The target is a C-type lysozyme inhibitor domain-containing protein from Alphaproteobacteria, possibly a single domain of it. The site is a face of strands bordered by loops, and the binder is a nanobody, numbered sequentially along its chain. Structures and outcomes are all computed, so every change in binding is a prediction rather than a measurement.

Target sequence: MKRVLIGLVAALSVAACDKPKESNAIIRTCGDYDVEITLSDTGDTINATINGDAATLNHAISASGARYVGVLNDTDVTLWNKGEDWTLFLGDDDTAVAIECVAK

Starting nanobody: QVKLQESGGGLVQPGGSLRLSCASSVPRLRNYYMGWYRQAPGKQRELVAGIIGDGLITYADSVKGRFTISRDDAKNTVFLQMNSLTTEDTAVYYCNAEKVLSSSPRQYWGQGTQVTVSS

In silico complex, binder last:
Amino acid sequence: MKRVLIGLVAALSVAACDKPKESNAIIRTCGDYDVEITLSDTGDTINATINGDAATLNHAISASGARYVGVLNDTDVTLWNKGEDWTLFLGDDDTAVAIECVAK
Amino acid sequence: QVKLQESGGGLVQPGGSLRLSCASSVPRLRNYYMGWYRQAPGKQRELVAGIIGDGLITYADSVKGRFTISRDDAKNTVFLQMNSLTTEDTAVYYCNAEKVLSSSPRQYWGQGTQVTVSS
């Protein structure tokens, strides 16, 4: 006489790690880098993801357009826009090269 | 002591072409945003075209498809090829340089070159 034990399948609560919806994200390819940019509501900063590495860049003085500066993985990073055209600089003032950013 | 000197302006008939040149003294020209601006009488100065880096190029909507900006890094010179000109393109054209990576940002302006499109 064998009893069939029906195991109760516990419902796994799937805590989906929902990423915040970024309805205002700016998506660019800058040379070999995938860049995603989210402007803060105040305009004082942007959040940039560069090949999956995130940094907060601070608004800085510029003669035209908007310039955002910070550090990613011990490298100085600048993102600069003039209208919808973005440019990436990796390195400091003396070593950086301008990298064109294009829409995906 | 950035020096910018425009040349190539003049009188041309509608449908004609002109090529503007801007000789510059800036080091590492590709790290400057180099731009052509124009100002017609009674109007504000407007960006026409700009270039930085490995060929990031911007055009005003009114000149797209007719104007081409280019840069010769060996000669530190920026060009504006203007085709299919109309009377609405009549203006003083200015070369501009902006060093983007600067804690004391500045724009440098040439003296301008007159472009007149007239029958």

The target's strands present aromatic Trp80 and Phe89 among Arg67, Thr78, Lys82, Thr87 and Glu100. Its loops contribute Ala63, Ser64, Asp93 and Ala96 to Ala98. Each round mutates the template, the best nanobody so far, and is compared with it.

Round 1 is I52M in CDR2, where isoleucine rests against the target's Ala98. The design ranks better and becomes the template. Met52 keeps that contact and adds the target's Trp80, Thr87 and Phe89, probably because its long, flexible chain reaches aromatic surface that isoleucine misses.

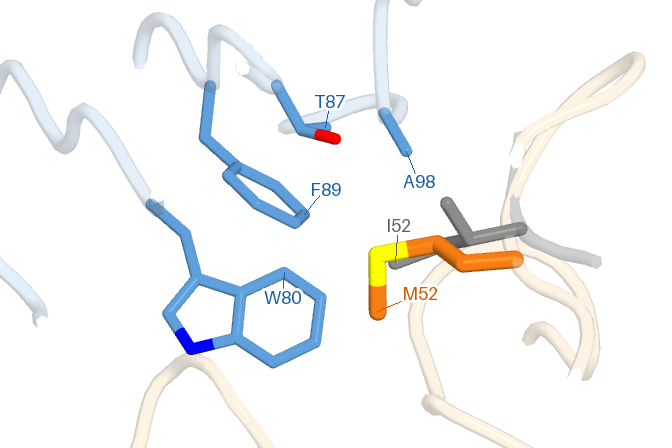
I52M beside target Trp80, Thr87, Phe89 and Ala98, with the old side chain gray, the new one orange and target residues blue. Dashes in these pictures mark polar contacts in a single prediction; the discussion ignores those that don't recur across predictions.

Round 2, L101F, replaces a CDR3 leucine lying against the target's Thr78 and Phe89. The design ranks far worse. No reliable bound arrangement emerges, so there are no contacts to explain why.

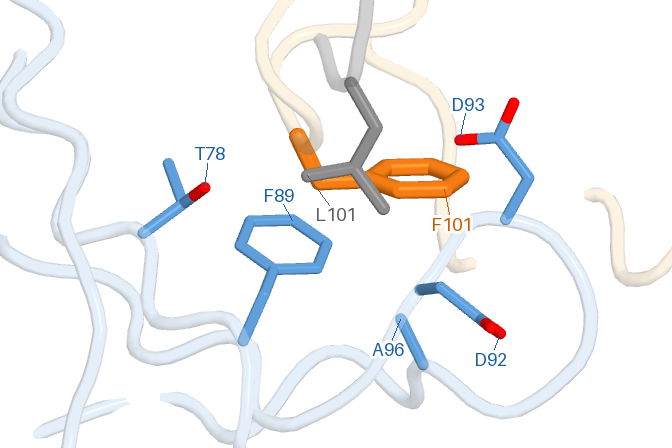
L101F with target Thr78, Phe89 and Asp93.

Round 3 tries L101I at the same leucine, again facing target Thr78 and Phe89. Predicted binding is reduced. Ile101 keeps both and adds the target's Asp93 and Ala96, but the binder's Arg28, Arg30 and Asn31 each lose a contact. Branching near the backbone may subtly alter how the nanobody sits.

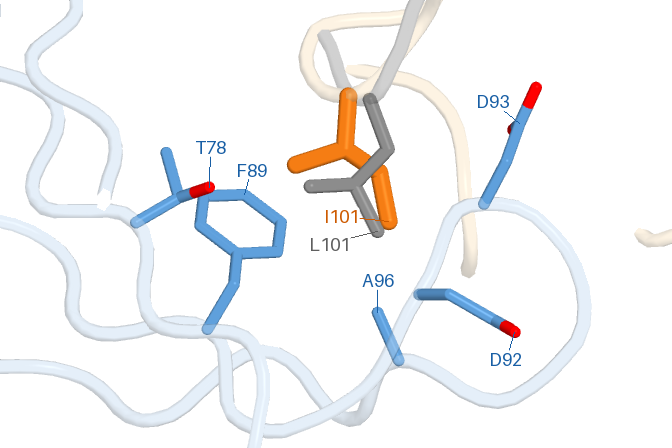
L101I with target Thr78, Phe89, Asp93 and Ala96.

Round 4 combines Y33F+E98D. In CDR1, Tyr33 leans on the target's Trp80 and Lys82, while CDR3's Glu98 touches target Ala63 and hydrogen-bonds to Ser64. The modelled interface deteriorates sharply, leaving no dependable placement. The missing hydroxyl, the shorter acid or both could be responsible.

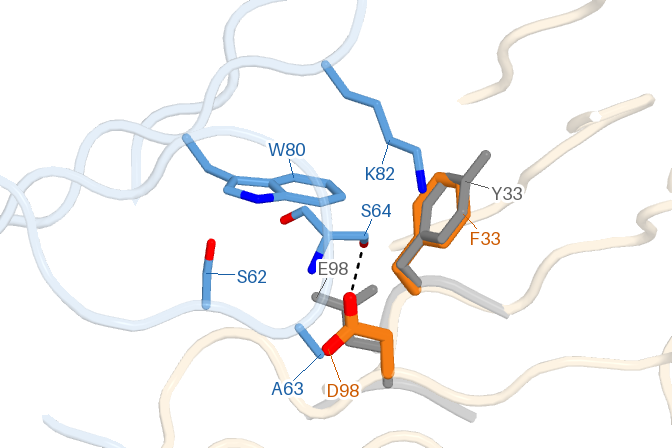
Y33F+E98D with target Ala63, Ser64, Trp80 and Lys82.

Round 5 is G55R, at a CDR2 glycine whose backbone hydrogen-bonds to the target's Glu100. Predicted affinity increases, and the mutation joins the template. Arg55 keeps the bond, lies along Glu100 and forms a salt bridge with it, as the binder's Arg30 now does too. Positive charge appears to suit this acidic spot.

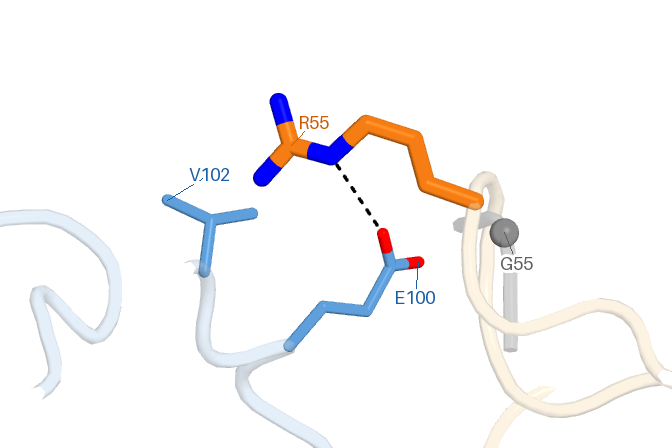
G55R with target Glu100 and Val102.

Round 6 applies L101F to the updated template, whose leucine still meets target Thr78 and Phe89. It ranks worse. Phe101 touches the target's Phe89 and Asp93 but not Thr78, and the binder's Pro105 loses its contacts with the target's Ile61 to Ala63. The ring may be displacing this CDR3 loop.

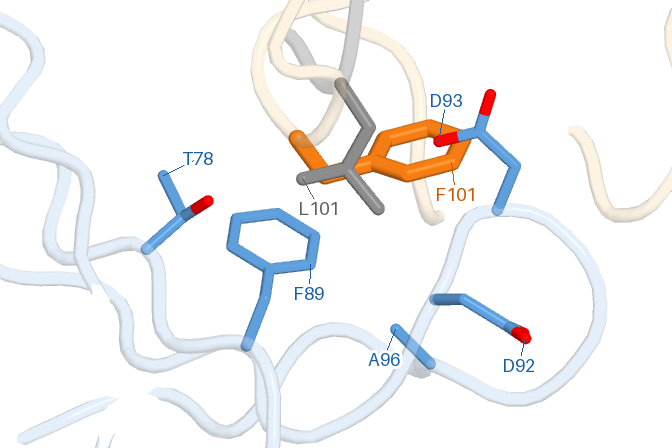
L101F with target Thr78, Phe89, Asp93 and Ala96.

In round 7, S102G trims a CDR3 serine whose backbone bonds to the target's Arg67. Predicted affinity decreases. That bond survives, but the binder's Arg30 and Arg55 each lose a polar link to target Glu100, and Arg28 loses one to Asp93. The cost may therefore come from a shift elsewhere in the interface.

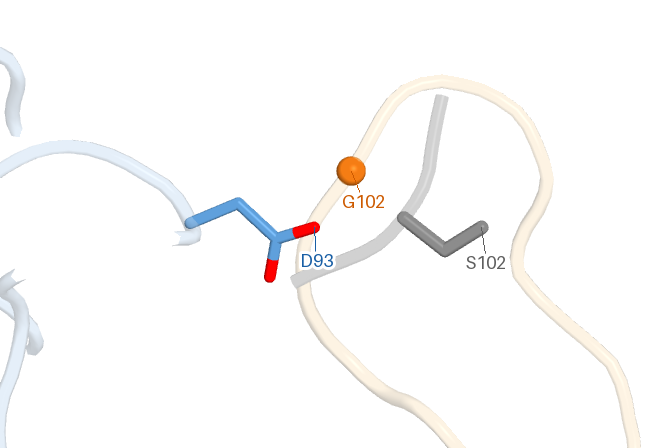
S102G with target Asp93.

Round 8, R30G, removes a CDR1 arginine that touches the target's Val97 and pairs with its Glu100. Predicted binding is essentially unchanged, and the template stays. Gly30 only grazes target Ala98, while the binder's Arg55 and Leu56 gain contacts. The Arg30 salt bridge seems dispensable.

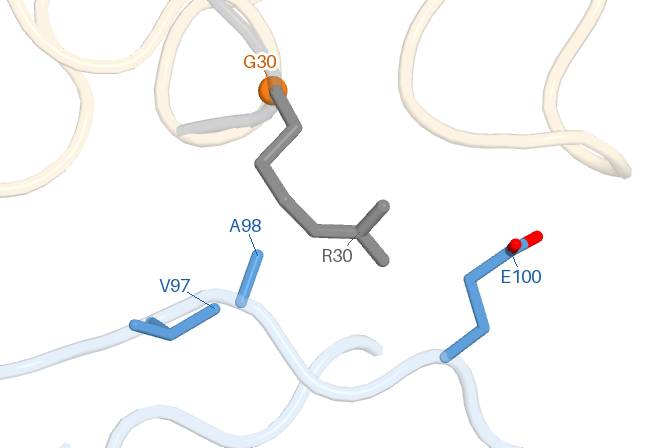
R30G with target Val97, Ala98 and Glu100.

Round 9 returns to L101I, with leucine still against target Thr78 and Phe89. Predicted binding is greatly reduced. Ile101 retains both and adds the target's Asp93, so the contacts do not explain the drop.

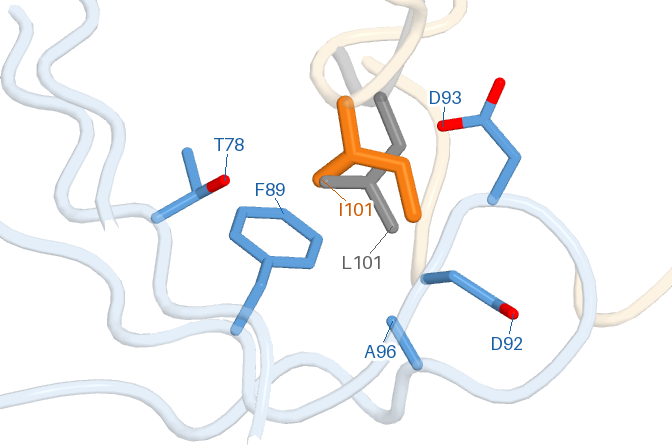
L101I with target Thr78, Phe89 and Asp93.

Round 10 is P105G, at a CDR3 proline resting on the target's Ile61, Ser62 and Ala63. The modelled interface improves, and Gly105 is carried forward. It hardly reaches those residues, but the binder's Arg55 gains target Val102, and Leu56 gains Trp80 and Lys82. Releasing proline's backbone constraint may let the nanobody settle more comfortably.

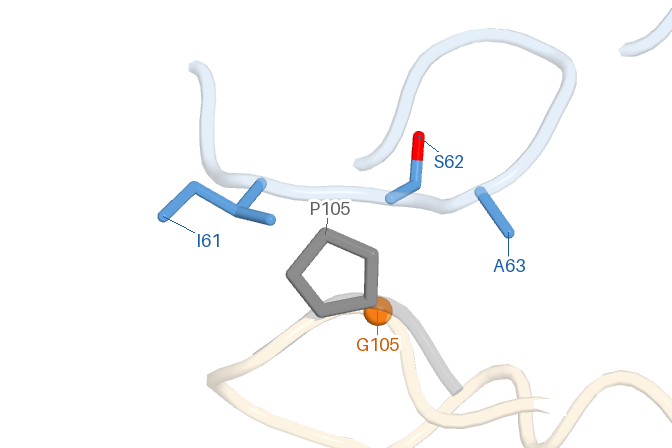
P105G with target Ile61, Ser62 and Ala63.

Round 11 tests M52L, where methionine now contacts the target's Trp80 and Phe89. The design ranks far worse, with no trustworthy complex to inspect. Leucine is also hydrophobic, so its shorter, branched shape is a plausible cause.

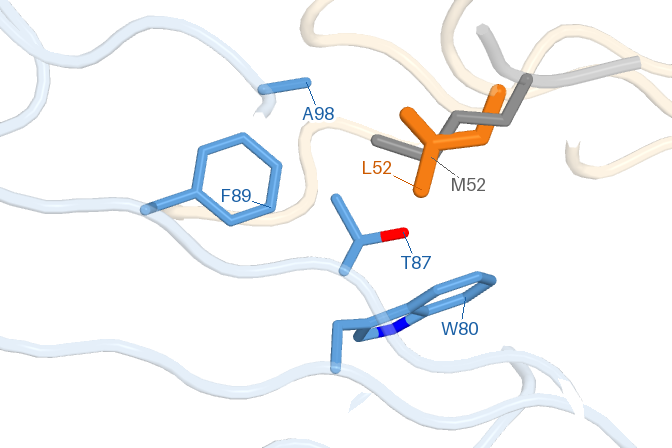
M52L with target Trp80, Thr87, Phe89 and Ala98.

Round 12 brings L101F to the Gly105 template, with leucine touching target Thr78 and Phe89. Predicted affinity increases, making this the new template. Phe101 holds both contacts and adds the target's Ala96. Only P105G separates this background from that of round 6, which suggests that the ring needs a more flexible CDR3 to fit.

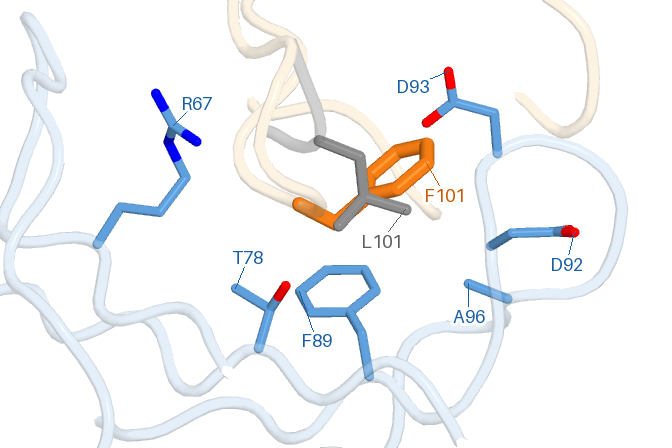
L101F with target Arg67, Thr78, Phe89, Asp93 and Ala96.

Round 13, M52I, restores the starting residue where methionine now meets target Trp80 and Thr87. The modelled interface deteriorates. Ile52 reaches only Trp80, and the binder's Phe101 loses target Thr78 and Ala96. Together with rounds 1 and 11, this points to a preference for a long, unbranched side chain.

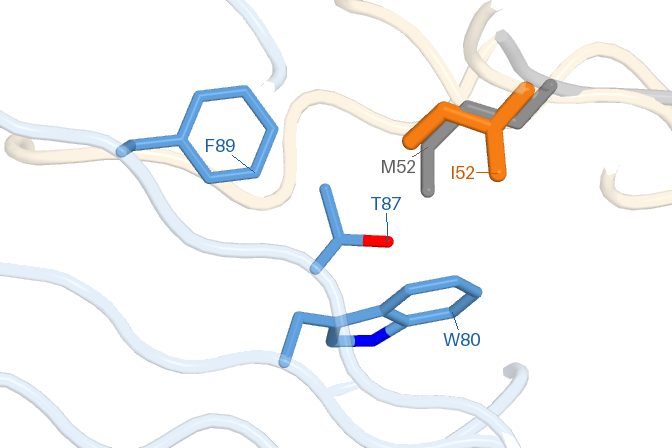
M52I with target Trp80, Thr87 and Phe89.

Round 14 is S103N, at a CDR3 serine that just brushes the target's Arg67 and Val69. The design ranks about the same, and serine stays. Asparagine makes equally little contact, so this side chain probably contributes little.

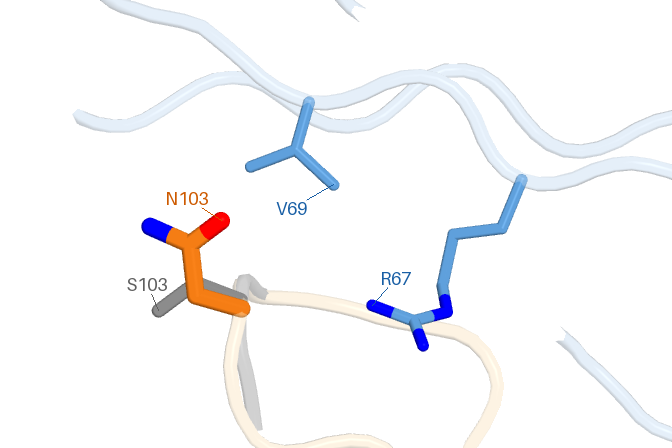
S103N with target Arg67 and Val69.

Round 15 pairs S102G+S104V in CDR3. Both serines hydrogen-bond to the target's Asp93, and the backbone of Ser102 also bonds to its Arg67 and Thr78. Predicted binding is improved, and both mutations enter the template. Gly102 keeps the backbone bonds, Val104 skims Arg67, and the binder's Met52 trades target Thr87 for Phe89. The serine bonds to Asp93 appear expendable, but the contacts leave the gain unexplained. S102G alone ranked worse on an earlier template, and S104V is untested alone, so neither can take the credit.

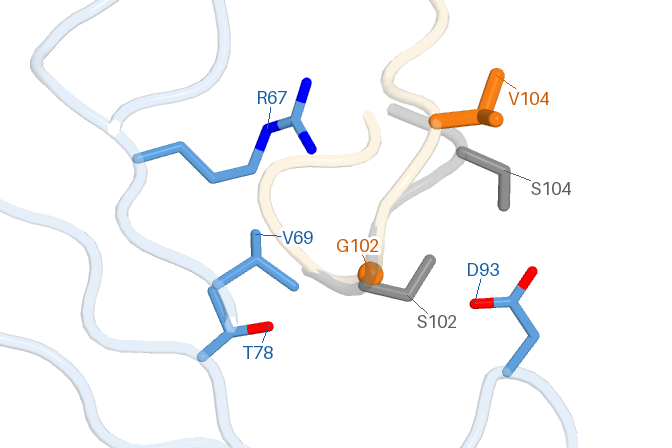
S102G+S104V with target Arg67, Val69, Thr78 and Asp93.

Round 16, R30V, replaces the arginine paired with the target's Glu100. There is no appreciable change in predicted affinity, so Arg30 remains. Valine makes only glancing contact with target Val97 and Ala98. As in round 8, the charge seems optional here.

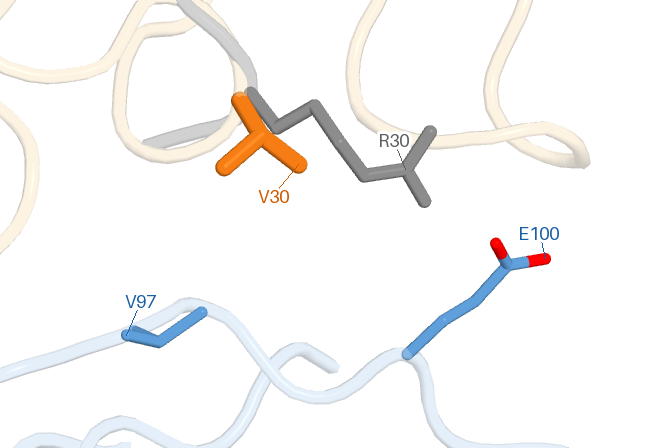
R30V with target Val97 and Glu100.

Round 17 combines F101S+G102A. Phe101 spans the target's Thr78, Phe89, Asp93 and Ala96, while the Gly102 backbone bonds to its Arg67 and Thr78. Predicted affinity decreases steeply. Ser101 keeps only Phe89, Ala102 loses the Thr78 bond, and the binder's Lys99 loses its salt bridge to target Asp93. Lost hydrophobic bulk is a plausible cause, though the two mutations cannot be separated.

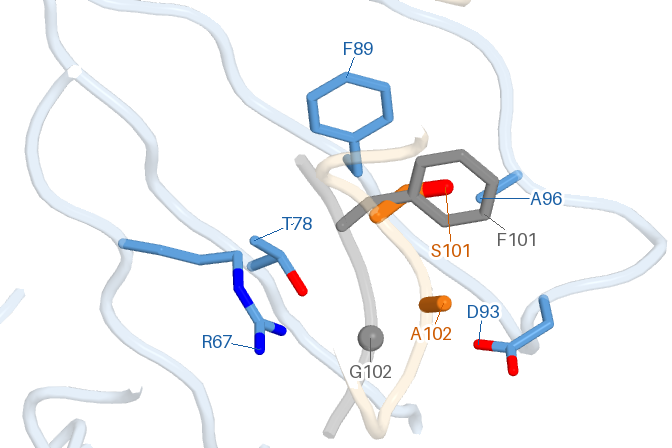
F101S+G102A with target Arg67, Thr78, Phe89, Asp93 and Ala96.

The best design is the round 15 template, carrying I52M+G55R+L101F+S102G+S104V+P105G. It ranks far better than the starting nanobody, and its interface is predicted with confidence.

Final nanobody: QVKLQESGGGLVQPGGSLRLSCASSVPRLRNYYMGWYRQAPGKQRELVAGIMGDRLITYADSVKGRFTISRDDAKNTVFLQMNSLTTEDTAVYYCNAEKVFGSVGRQYWGQGTQVTVSS

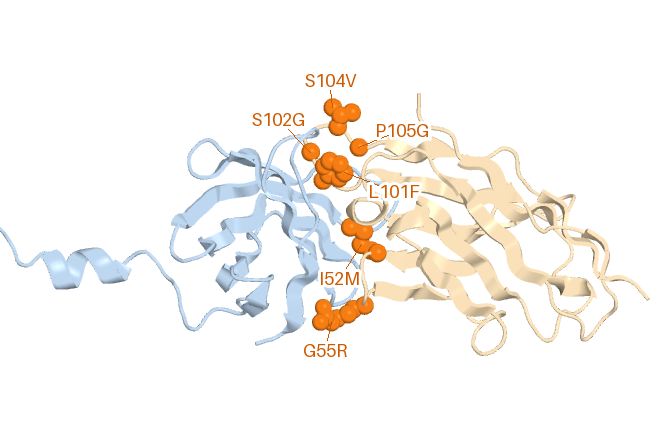
The whole final complex, with the target pale blue, the binder pale orange and side chains that differ from the start as orange spheres.

The predictions favor a binder that covers the target's Trp80 and Phe89 with hydrophobic side chains. Binder position 52 does best with methionine, supported by Tyr33, Leu56 and Val100. Position 101 favors phenylalanine, but only once glycine has replaced Pro105. Around this core, the models favor arginine at binder position 55 near target Glu100. They also retain the binder's Lys99 against target Asp93, its Glu98 and Asn31 bonding to the target's loops, and CDR3 backbone bonds to target Arg67 and Thr78. Binder positions 30 and 103 tolerate the replacements tried.

The predictions disfavor leucine or isoleucine at binder position 52, isoleucine at 101, and the pairs Y33F+E98D and F101S+G102A. Mutations at 101 and 102 are best judged with the rest of CDR3, since their predicted effects vary with the surrounding sequence.